# Shaping a nanobody against holo-[acyl-carrier-protein] synthase

A tryptophan on one helix of *Limosilactobacillus reuteri* holo-[acyl-carrier-protein] synthase marks this site, forming a hydrophobic patch with nearby phenylalanines and valines. Nobody measured binding here: every structure and outcome is a computed prediction.

Target: MIKGIGIDITEIERVKKAATAHSQFIQHVLTPTELEQYSQFSGQRSVEYLAGRWSLKESFAKAYGTGIGANLGFHDIEIIDNQYGAPIVTKSPYNGNAHASVSHTATLVMTEVILESENK

Starting nanobody: EVQLVESGGGLVQAGGSLRLSCAASGFTVGKVEMDWYRQAPGKQRVVVASITSTGNANYSNSVKGRFTISRDNAKNTVYLQMNSLKPEDTAVYYCAANRLRTILDFYEYWGQGTQVTVSS

Computed backbone of the complex, before any changes:
């Protein structure tokens, strides 16, 4: 049973500008484990990773129904690429199955999160 | 006025333990994310542990299993229990409070830092 769906479209340049303007922005968006993945990238790929994680966490918050705020922060959600580059939700407050997907152009990232009840 | 005051730093032998405290005033620690950062000489300040407003803890791989972040809402205080200390843990440790809700709604407050020195 699907309990929530969230989508997000984010301009990659907006995230890049925020990361440049605020020295700790990246560390506040990414969990320490995500930061380790992030550190393995450079150039455009690192910006895409960061914008992807921002957008995935926005999509998660929409699917969860709370938005980002006092009851759901960026560090409450952890999403790690598996060996094939697919985003896997490894930590979240949702007690069920969470599915994530990312796509991007040169300038935009689009993400989707689907929350399912029941572990089947 | 927001204040964060760290204490508990000092000199310790490798393998030893320290407990850092961060006493907060001007806000409630349970309503925001609280972080411990460290800055080694000549290095950038990096997050080592966080505890979200919902109580979820995150750790960098370099400290996972050795450090524990906790909070006491009644005392409005955050702790970092540091066990099995290594010389590479030598740094100034900072307590931080932060709020990130949107790219335009990002605030952070810092303590003055406390020195931890781990001798071989």

Numbering is sequential along each chain, without an antibody scheme. Initially, the binder's CDR3 covers target Trp54, Phe25 and His28, its CDR2 meets target His75 and Asp76, and its framework touches target Gln24, Gln27 and Glu36.

## Mutant 1: positions 33, 50, 58 and 59

Changing glutamate 33 to aspartate, serine 50 to asparagine, asparagine 58 to isoleucine and tyrosine 59 to phenylalanine ranks far worse than the start. No reliable complex emerges. Possibly the loss of Asn58's hydrogen bonds to target His75 and Lys91 matters, since isoleucine's side chain cannot make them.

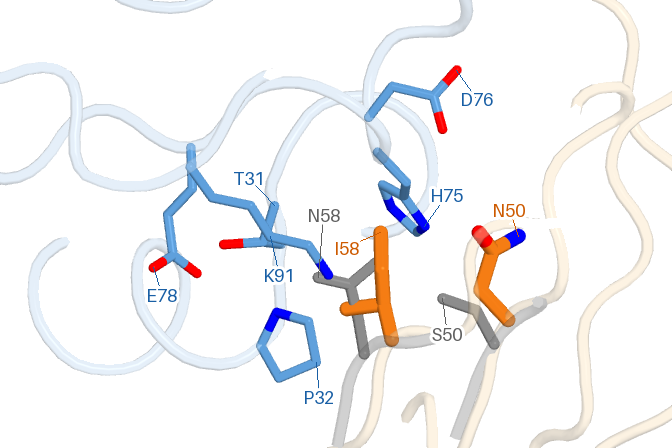
Asparagine 58 to isoleucine and serine 50 to asparagine near target His75 and Lys91, with old side chains gray, new ones orange and target residues blue. Dashes in these pictures mark polar contacts in a single prediction; the text follows the consensus of the predictions, so the two can differ.

## Mutant 2: positions 53, 100, 101 and 103

Serine 53 to threonine, leucine 100 to isoleucine, arginine 101 to histidine and isoleucine 103 to asparagine are together predicted to impair binding. Position 100 loses target Val29, 101 loses target Gly69, and 103 trades its packing for a backbone hydrogen bond to target Arg14. Binder Leu104 moves onto the hydrophobic patch, apparently without compensating.

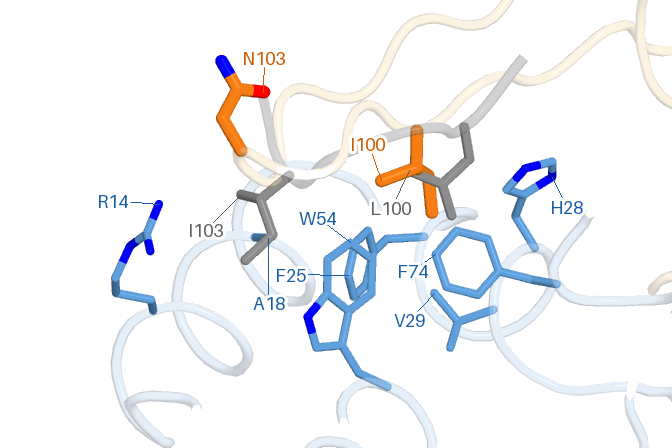
Leucine 100 to isoleucine and isoleucine 103 to asparagine near target Phe25 and Trp54.

## Mutant 3: positions 98 and 103

Asparagine 98 to valine with isoleucine 103 to leucine ranks better and becomes the current lead. Val98 rests against target His28 without the former hydrogen bond, while Leu103 exchanges target Val15 for Phe25 and keeps Arg14 and Trp54. Nonpolar packing on these rings may be the benefit, though neither substitution is tested alone.

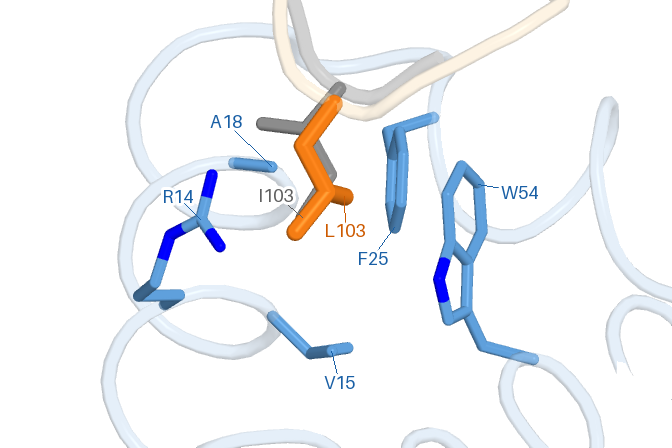
Isoleucine 103 to leucine near target Arg14, Phe25 and Trp54.

## Mutant 4: positions 28 and 107

Threonine 28 to serine and tyrosine 107 to threonine are predicted to be tolerated, leaving the rank about level and the current lead in place. Neither position makes lasting contact with the target before or after.

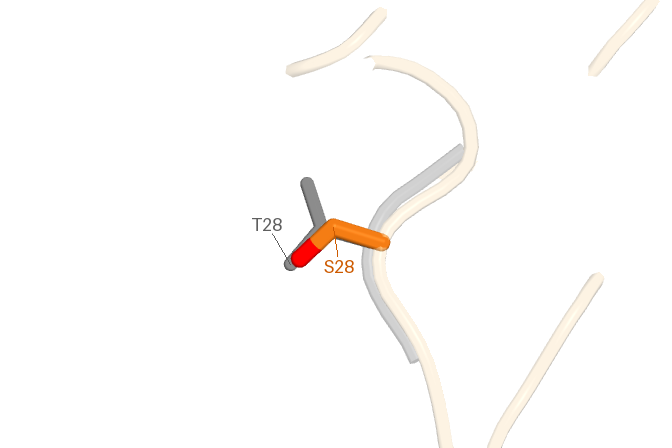
Threonine 28 to serine, with no target residue close enough to draw.

## Mutant 5: positions 54, 99 and 106

Combining threonine 54 to leucine, arginine 99 to leucine and phenylalanine 106 to aspartate ranks worse. Leu54 trades a hydrogen bond to target Asp76 for wider packing, and Asp106 hydrogen-bonds to target His28 but leaves Phe25. Position 99 has no persistent partner either way, so the contacts reveal no clear culprit.

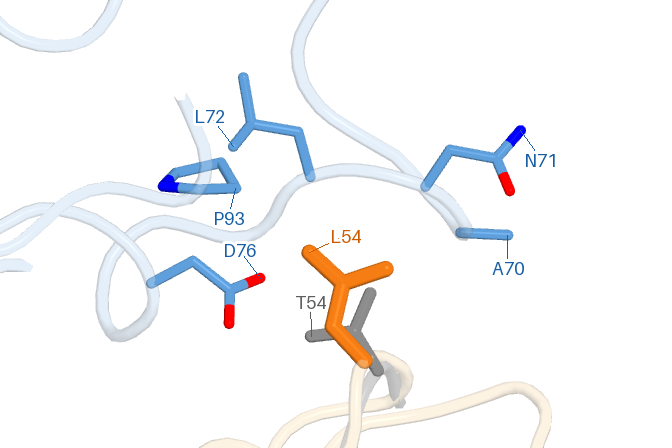
Threonine 54 to leucine near target Asn71, Asp76 and Pro93.

## Mutant 6: positions 98 and 106

Valine 98 to asparagine with phenylalanine 106 to isoleucine is predicted to be damaging. Asn98 touches target His28 without recovering its original hydrogen bond, and Ile106 loses that histidine altogether. Poorer coverage of its ring is a plausible cause.

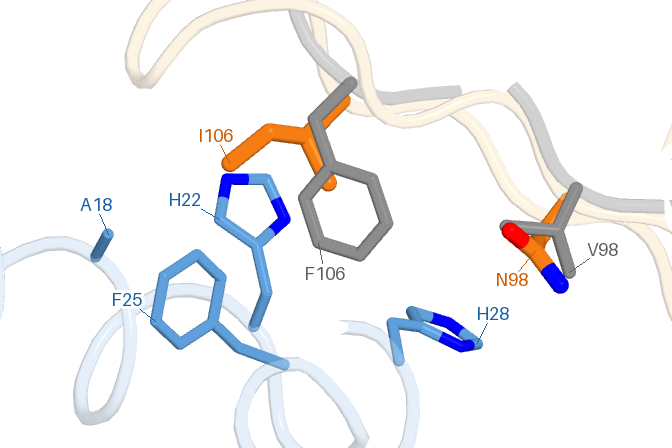
Phenylalanine 106 to isoleucine and valine 98 to asparagine near target Phe25 and His28.

## Mutant 7: positions 50, 52, 103 and 106

Serine 50 to asparagine, threonine 52 to histidine, leucine 103 to tyrosine and phenylalanine 106 to leucine rank far worse together. The binder cannot be placed with confidence. Larger rings might crowd the places where Thr52 met target Asp76 and Leu103 met target Trp54.

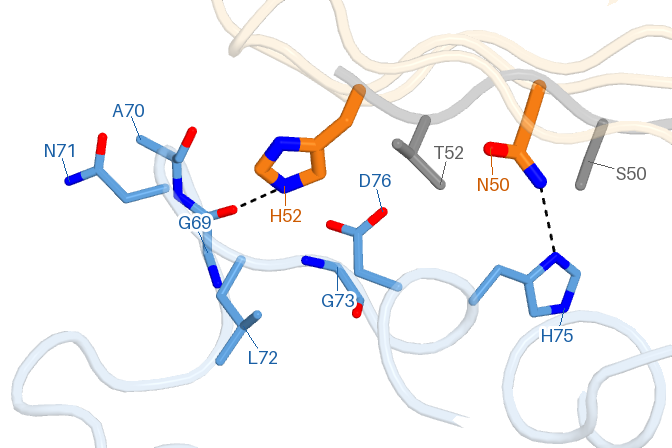
Threonine 52 to histidine and serine 50 to asparagine near target His75 and Asp76.

## Mutant 8: positions 50, 53 and 103

Changing serine 50 to arginine, serine 53 to aspartate and leucine 103 to serine is predicted to impair binding severely. Without a trustworthy pose, explanations are guesses: Ser103 offers the hydrophobic patch little, and CDR2 must accommodate two new charges.

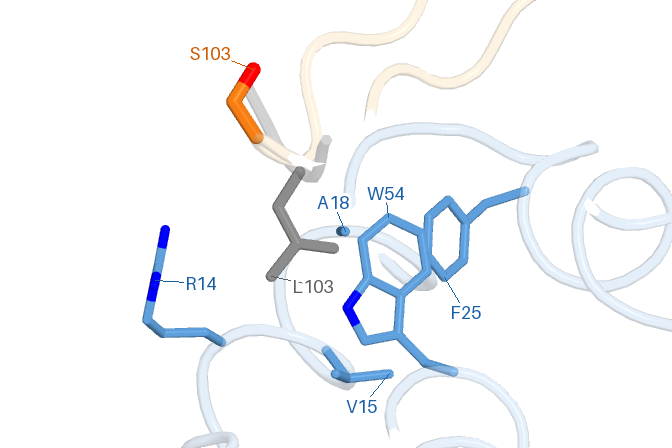
Leucine 103 to serine, overlaid on the earlier design's pose, near target Phe25 and Trp54.

## Mutant 9: positions 33, 50, 56 and 98

With glutamate 33 to asparagine, serine 50 to glutamine, asparagine 56 to arginine and valine 98 to leucine, the design ranks far worse. Positions 33 and 56 both lose hydrogen bonds to target His75, which Gln50 only grazes. Leu98 keeps target His28, but binder Tyr37 loses it. Loosening around both histidines probably contributes.

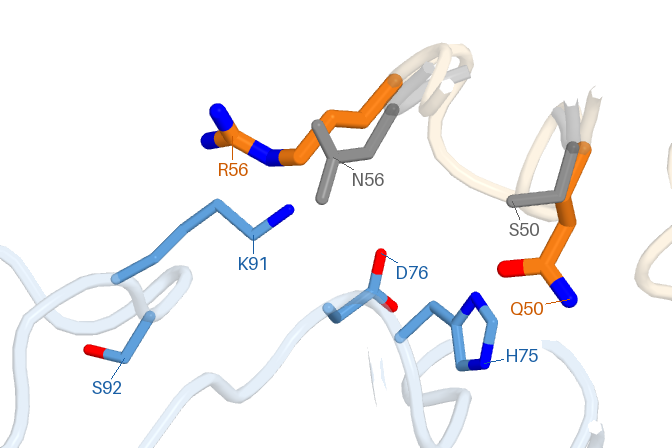
Asparagine 56 to arginine and serine 50 to glutamine near target His75 and Asp76.

## Mutant 10: positions 54, 98 and 106

Threonine 54 to lysine, valine 98 to glutamine and phenylalanine 106 to tyrosine are jointly predicted to be damaging. Despite its complementary charge, Lys54 lacks threonine's hydrogen bond to target Asp76. Gln98 gains a bond to target His28 as binder Glu108 loses one. Tyr106 leaves target Phe25 and Leu100 leaves target Val29, suggesting weaker hydrophobic packing.

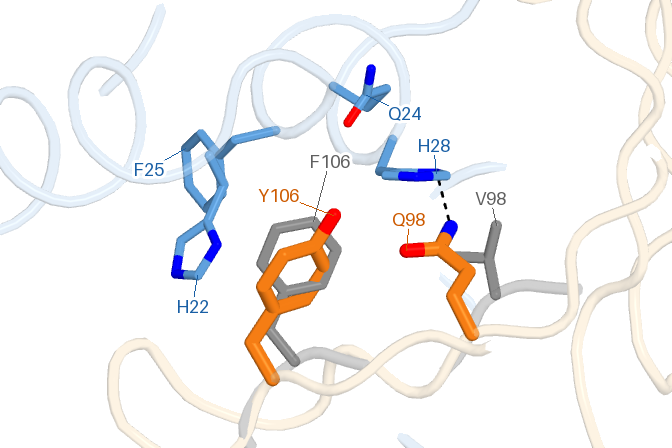
Phenylalanine 106 to tyrosine and valine 98 to glutamine near target His22, Phe25 and His28.

## Mutant 11: positions 58 and 102

Asparagine 58 to leucine plus threonine 102 to phenylalanine ranks far worse. Leu58 lies against target Thr31, Pro32 and His75 but cannot hydrogen-bond to the histidine's backbone as asparagine did. Position 102 only brushes target Trp54 either way, making the lost bond the likelier cause.

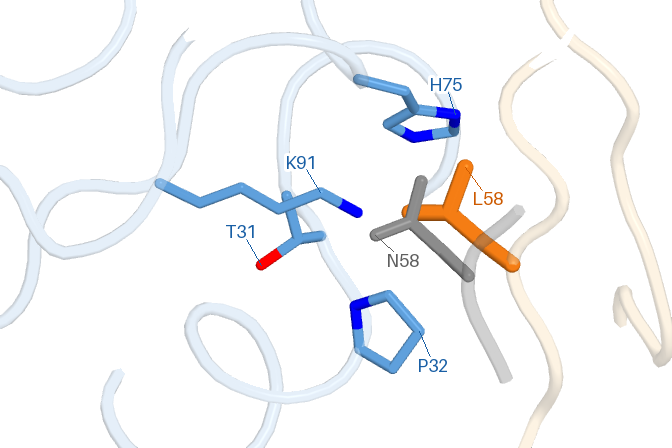
Asparagine 58 to leucine near target Pro32 and His75.

## Mutant 12: positions 28 and 33

Threonine 28 to serine with glutamate 33 to glutamine ranks about the same and is not carried forward. Ser28 stays off the interface, and Gln33 preserves the packing and hydrogen bond with target His75. A negative charge seems unnecessary at this CDR1 position.

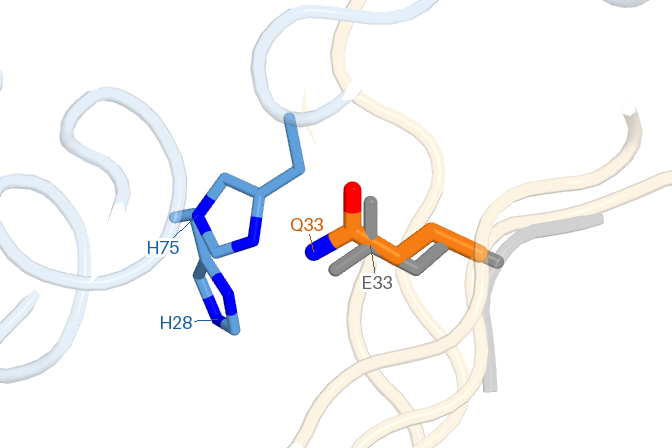
Glutamate 33 to glutamine near target His28 and His75.

## Mutant 13: positions 59, 100 and 106

Together, tyrosine 59 to glutamine, leucine 100 to isoleucine and phenylalanine 106 to methionine are predicted to impair binding. Position 59 remains peripheral, while Met106 loses target His28. Ile100 again misses target Val29, suggesting that side-chain shape matters here as well as hydrophobicity.

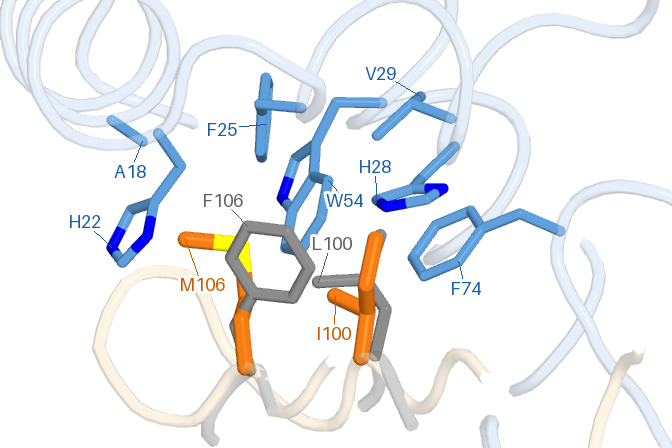
Leucine 100 to isoleucine and phenylalanine 106 to methionine near target His28, Val29 and Trp54.

## Mutant 14: positions 58, 100, 101 and 108

This mutant carries asparagine 58 to histidine, leucine 100 to phenylalanine, arginine 101 to isoleucine and glutamate 108 to tyrosine, and it ranks far worse. His58 keeps the bond to target His75's backbone but loses Pro32. Phe100 loses target Val29, and Ile101 loses target Gly69. Tyr108's added packing on target Gln24 and His28 apparently cannot offset this.

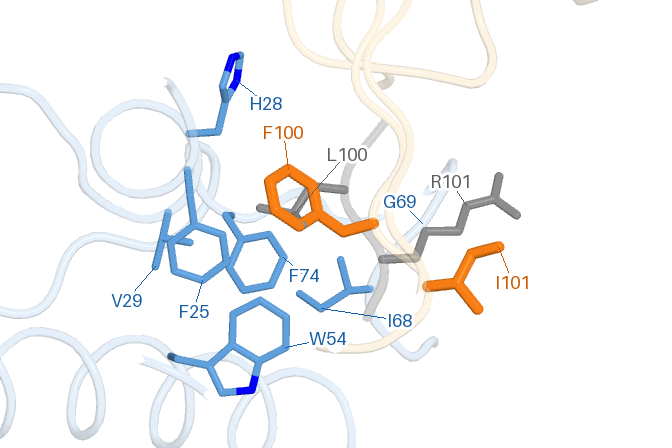
Leucine 100 to phenylalanine and arginine 101 to isoleucine near target Val29, Trp54 and Gly69.

## Mutant 15: positions 54, 56 and 106

Combining threonine 54 to leucine, asparagine 56 to threonine and phenylalanine 106 to aspartate is predicted to be advantageous, and all three enter the current lead. Leu54 reaches target Pro93 but gives up the hydrogen bond to target Asp76. Thr56 supplies one, in place of asparagine's bond to target His75. Asp106 hydrogen-bonds to target His28 while retaining phenylalanine's packing partners.

Mutant 5 shares Leu54 and Asp106, so the difference lies in adding Thr56, keeping Arg99, or both.

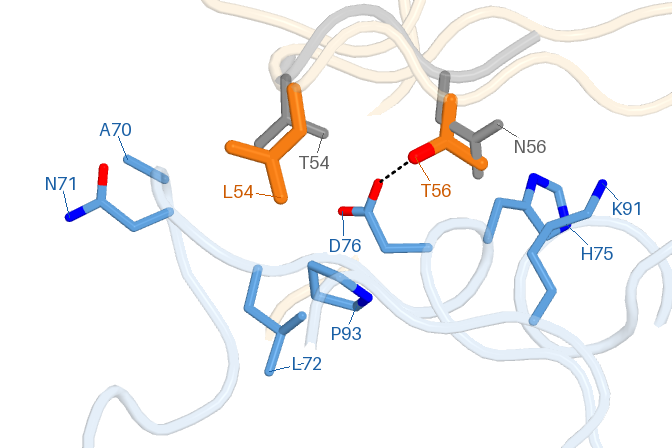
Threonine 54 to leucine and asparagine 56 to threonine near target Asp76 and Pro93.

## Mutant 16: positions 54, 107 and 108

Leucine 54 to arginine, tyrosine 107 to glycine and glutamate 108 to aspartate rank worse as a set. Arg54 adds a hydrogen bond to target Asn71's backbone, while the shorter Asp108 bonds to target His28 and loses His22 and Gln24. Gly107 may also make CDR3 more flexible, though contacts cannot establish that.

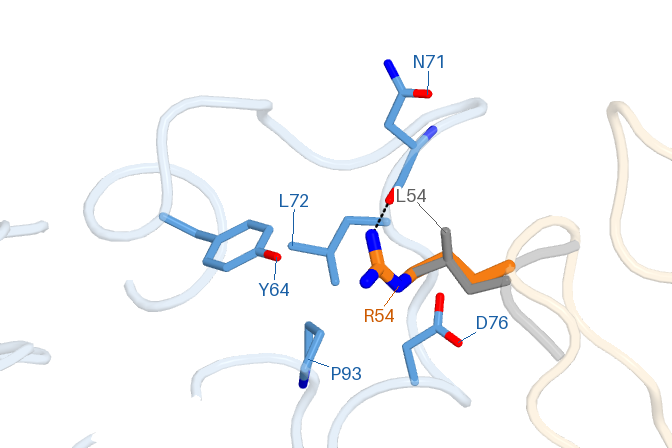
Leucine 54 to arginine near target Asn71, Leu72 and Asp76.

## Mutant 17: positions 33, 53, 57 and 102

Changing glutamate 33 to arginine, serine 53 to threonine, alanine 57 to leucine and threonine 102 to glycine is predicted to improve binding, and this becomes the current lead. The long Arg33 keeps target His75 while packing against His28 and donating hydrogen bonds to the backbone of target Gln27 and His28. Binder Ser50 also gains a bond to target His75. The other three substitutions preserve their contacts, so arginine is the likeliest contributor, although it is not isolated.

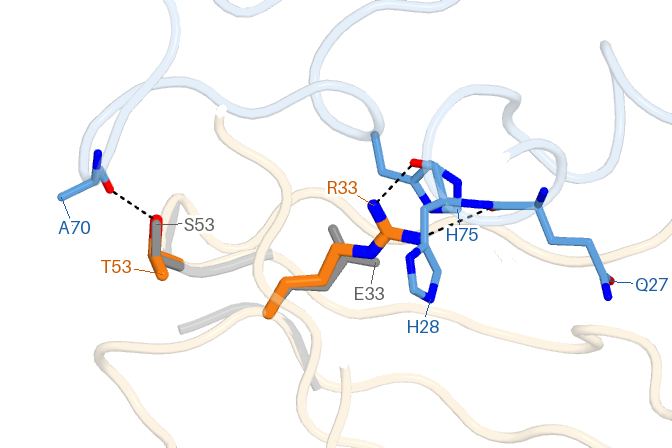
Glutamate 33 to arginine and serine 53 to threonine near target Gln27, His28, Ala70 and His75.

## Mutant 18: positions 33 and 58

Arginine 33 to histidine with asparagine 58 to arginine is predicted to be severely damaging. No dependable arrangement of the chains results. Histidine may be too short to bridge target His28 and His75, and arginine too bulky beside target Pro32 or repelled by target Lys91.

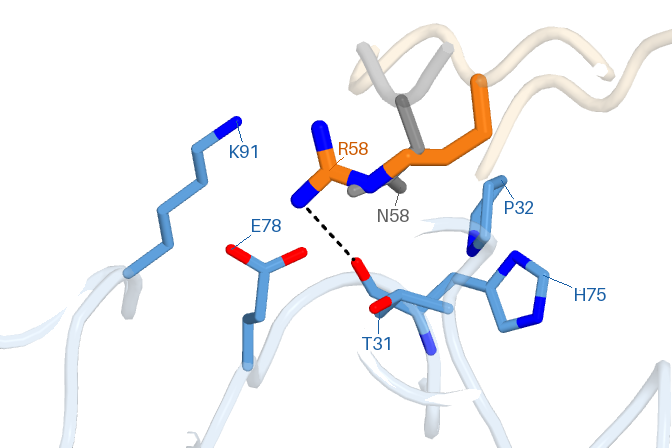
Asparagine 58 to arginine near target Pro32, His75 and Lys91.

## What the predictions favor

Mutant 17 is the best design overall, carrying the substitutions of mutants 3, 15 and 17. It ranks far better than the start, with a confidently predicted interface.

Final nanobody: EVQLVESGGGLVQAGGSLRLSCAASGFTVGKVRMDWYRQAPGKQRVVVASITTLGTLNYSNSVKGRFTISRDNAKNTVYLQMNSLKPEDTAVYYCAAVRLRGLLDDYEYWGQGTQVTVSS

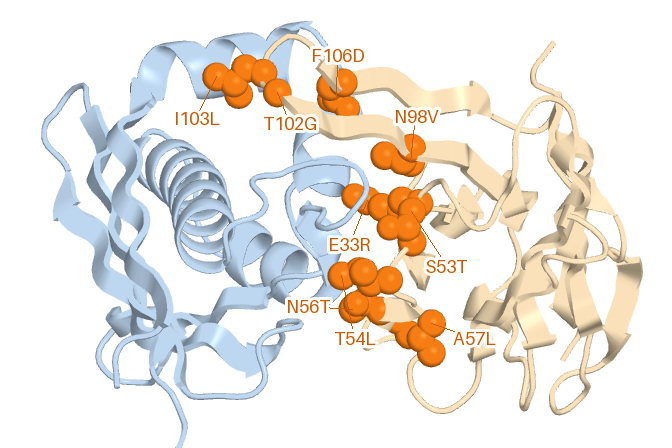
The final complex, with the target pale blue, the binder pale orange and side chains that differ from the start as orange spheres.

Against the target's Trp54 and Phe25 patch, the predictions favor leucines at binder positions 100 and 103. Around target His28, they favor compact, nonpolar Val98 alongside hydrogen-bonding Asp106 and Glu108, with a long donor, Arg33, bridging to target His75. In CDR2, they favor small polar side chains: Thr52 and Thr56 for target Asp76, and Asn58 for target His75 and Lys91. Binder Leu54 adds packing beside them.

Most of this evidence comes from combined substitutions. With that caveat, the predictions argue against replacing binder Asn58 or Leu100, enlarging Ser50, or putting a polar side chain at position 103.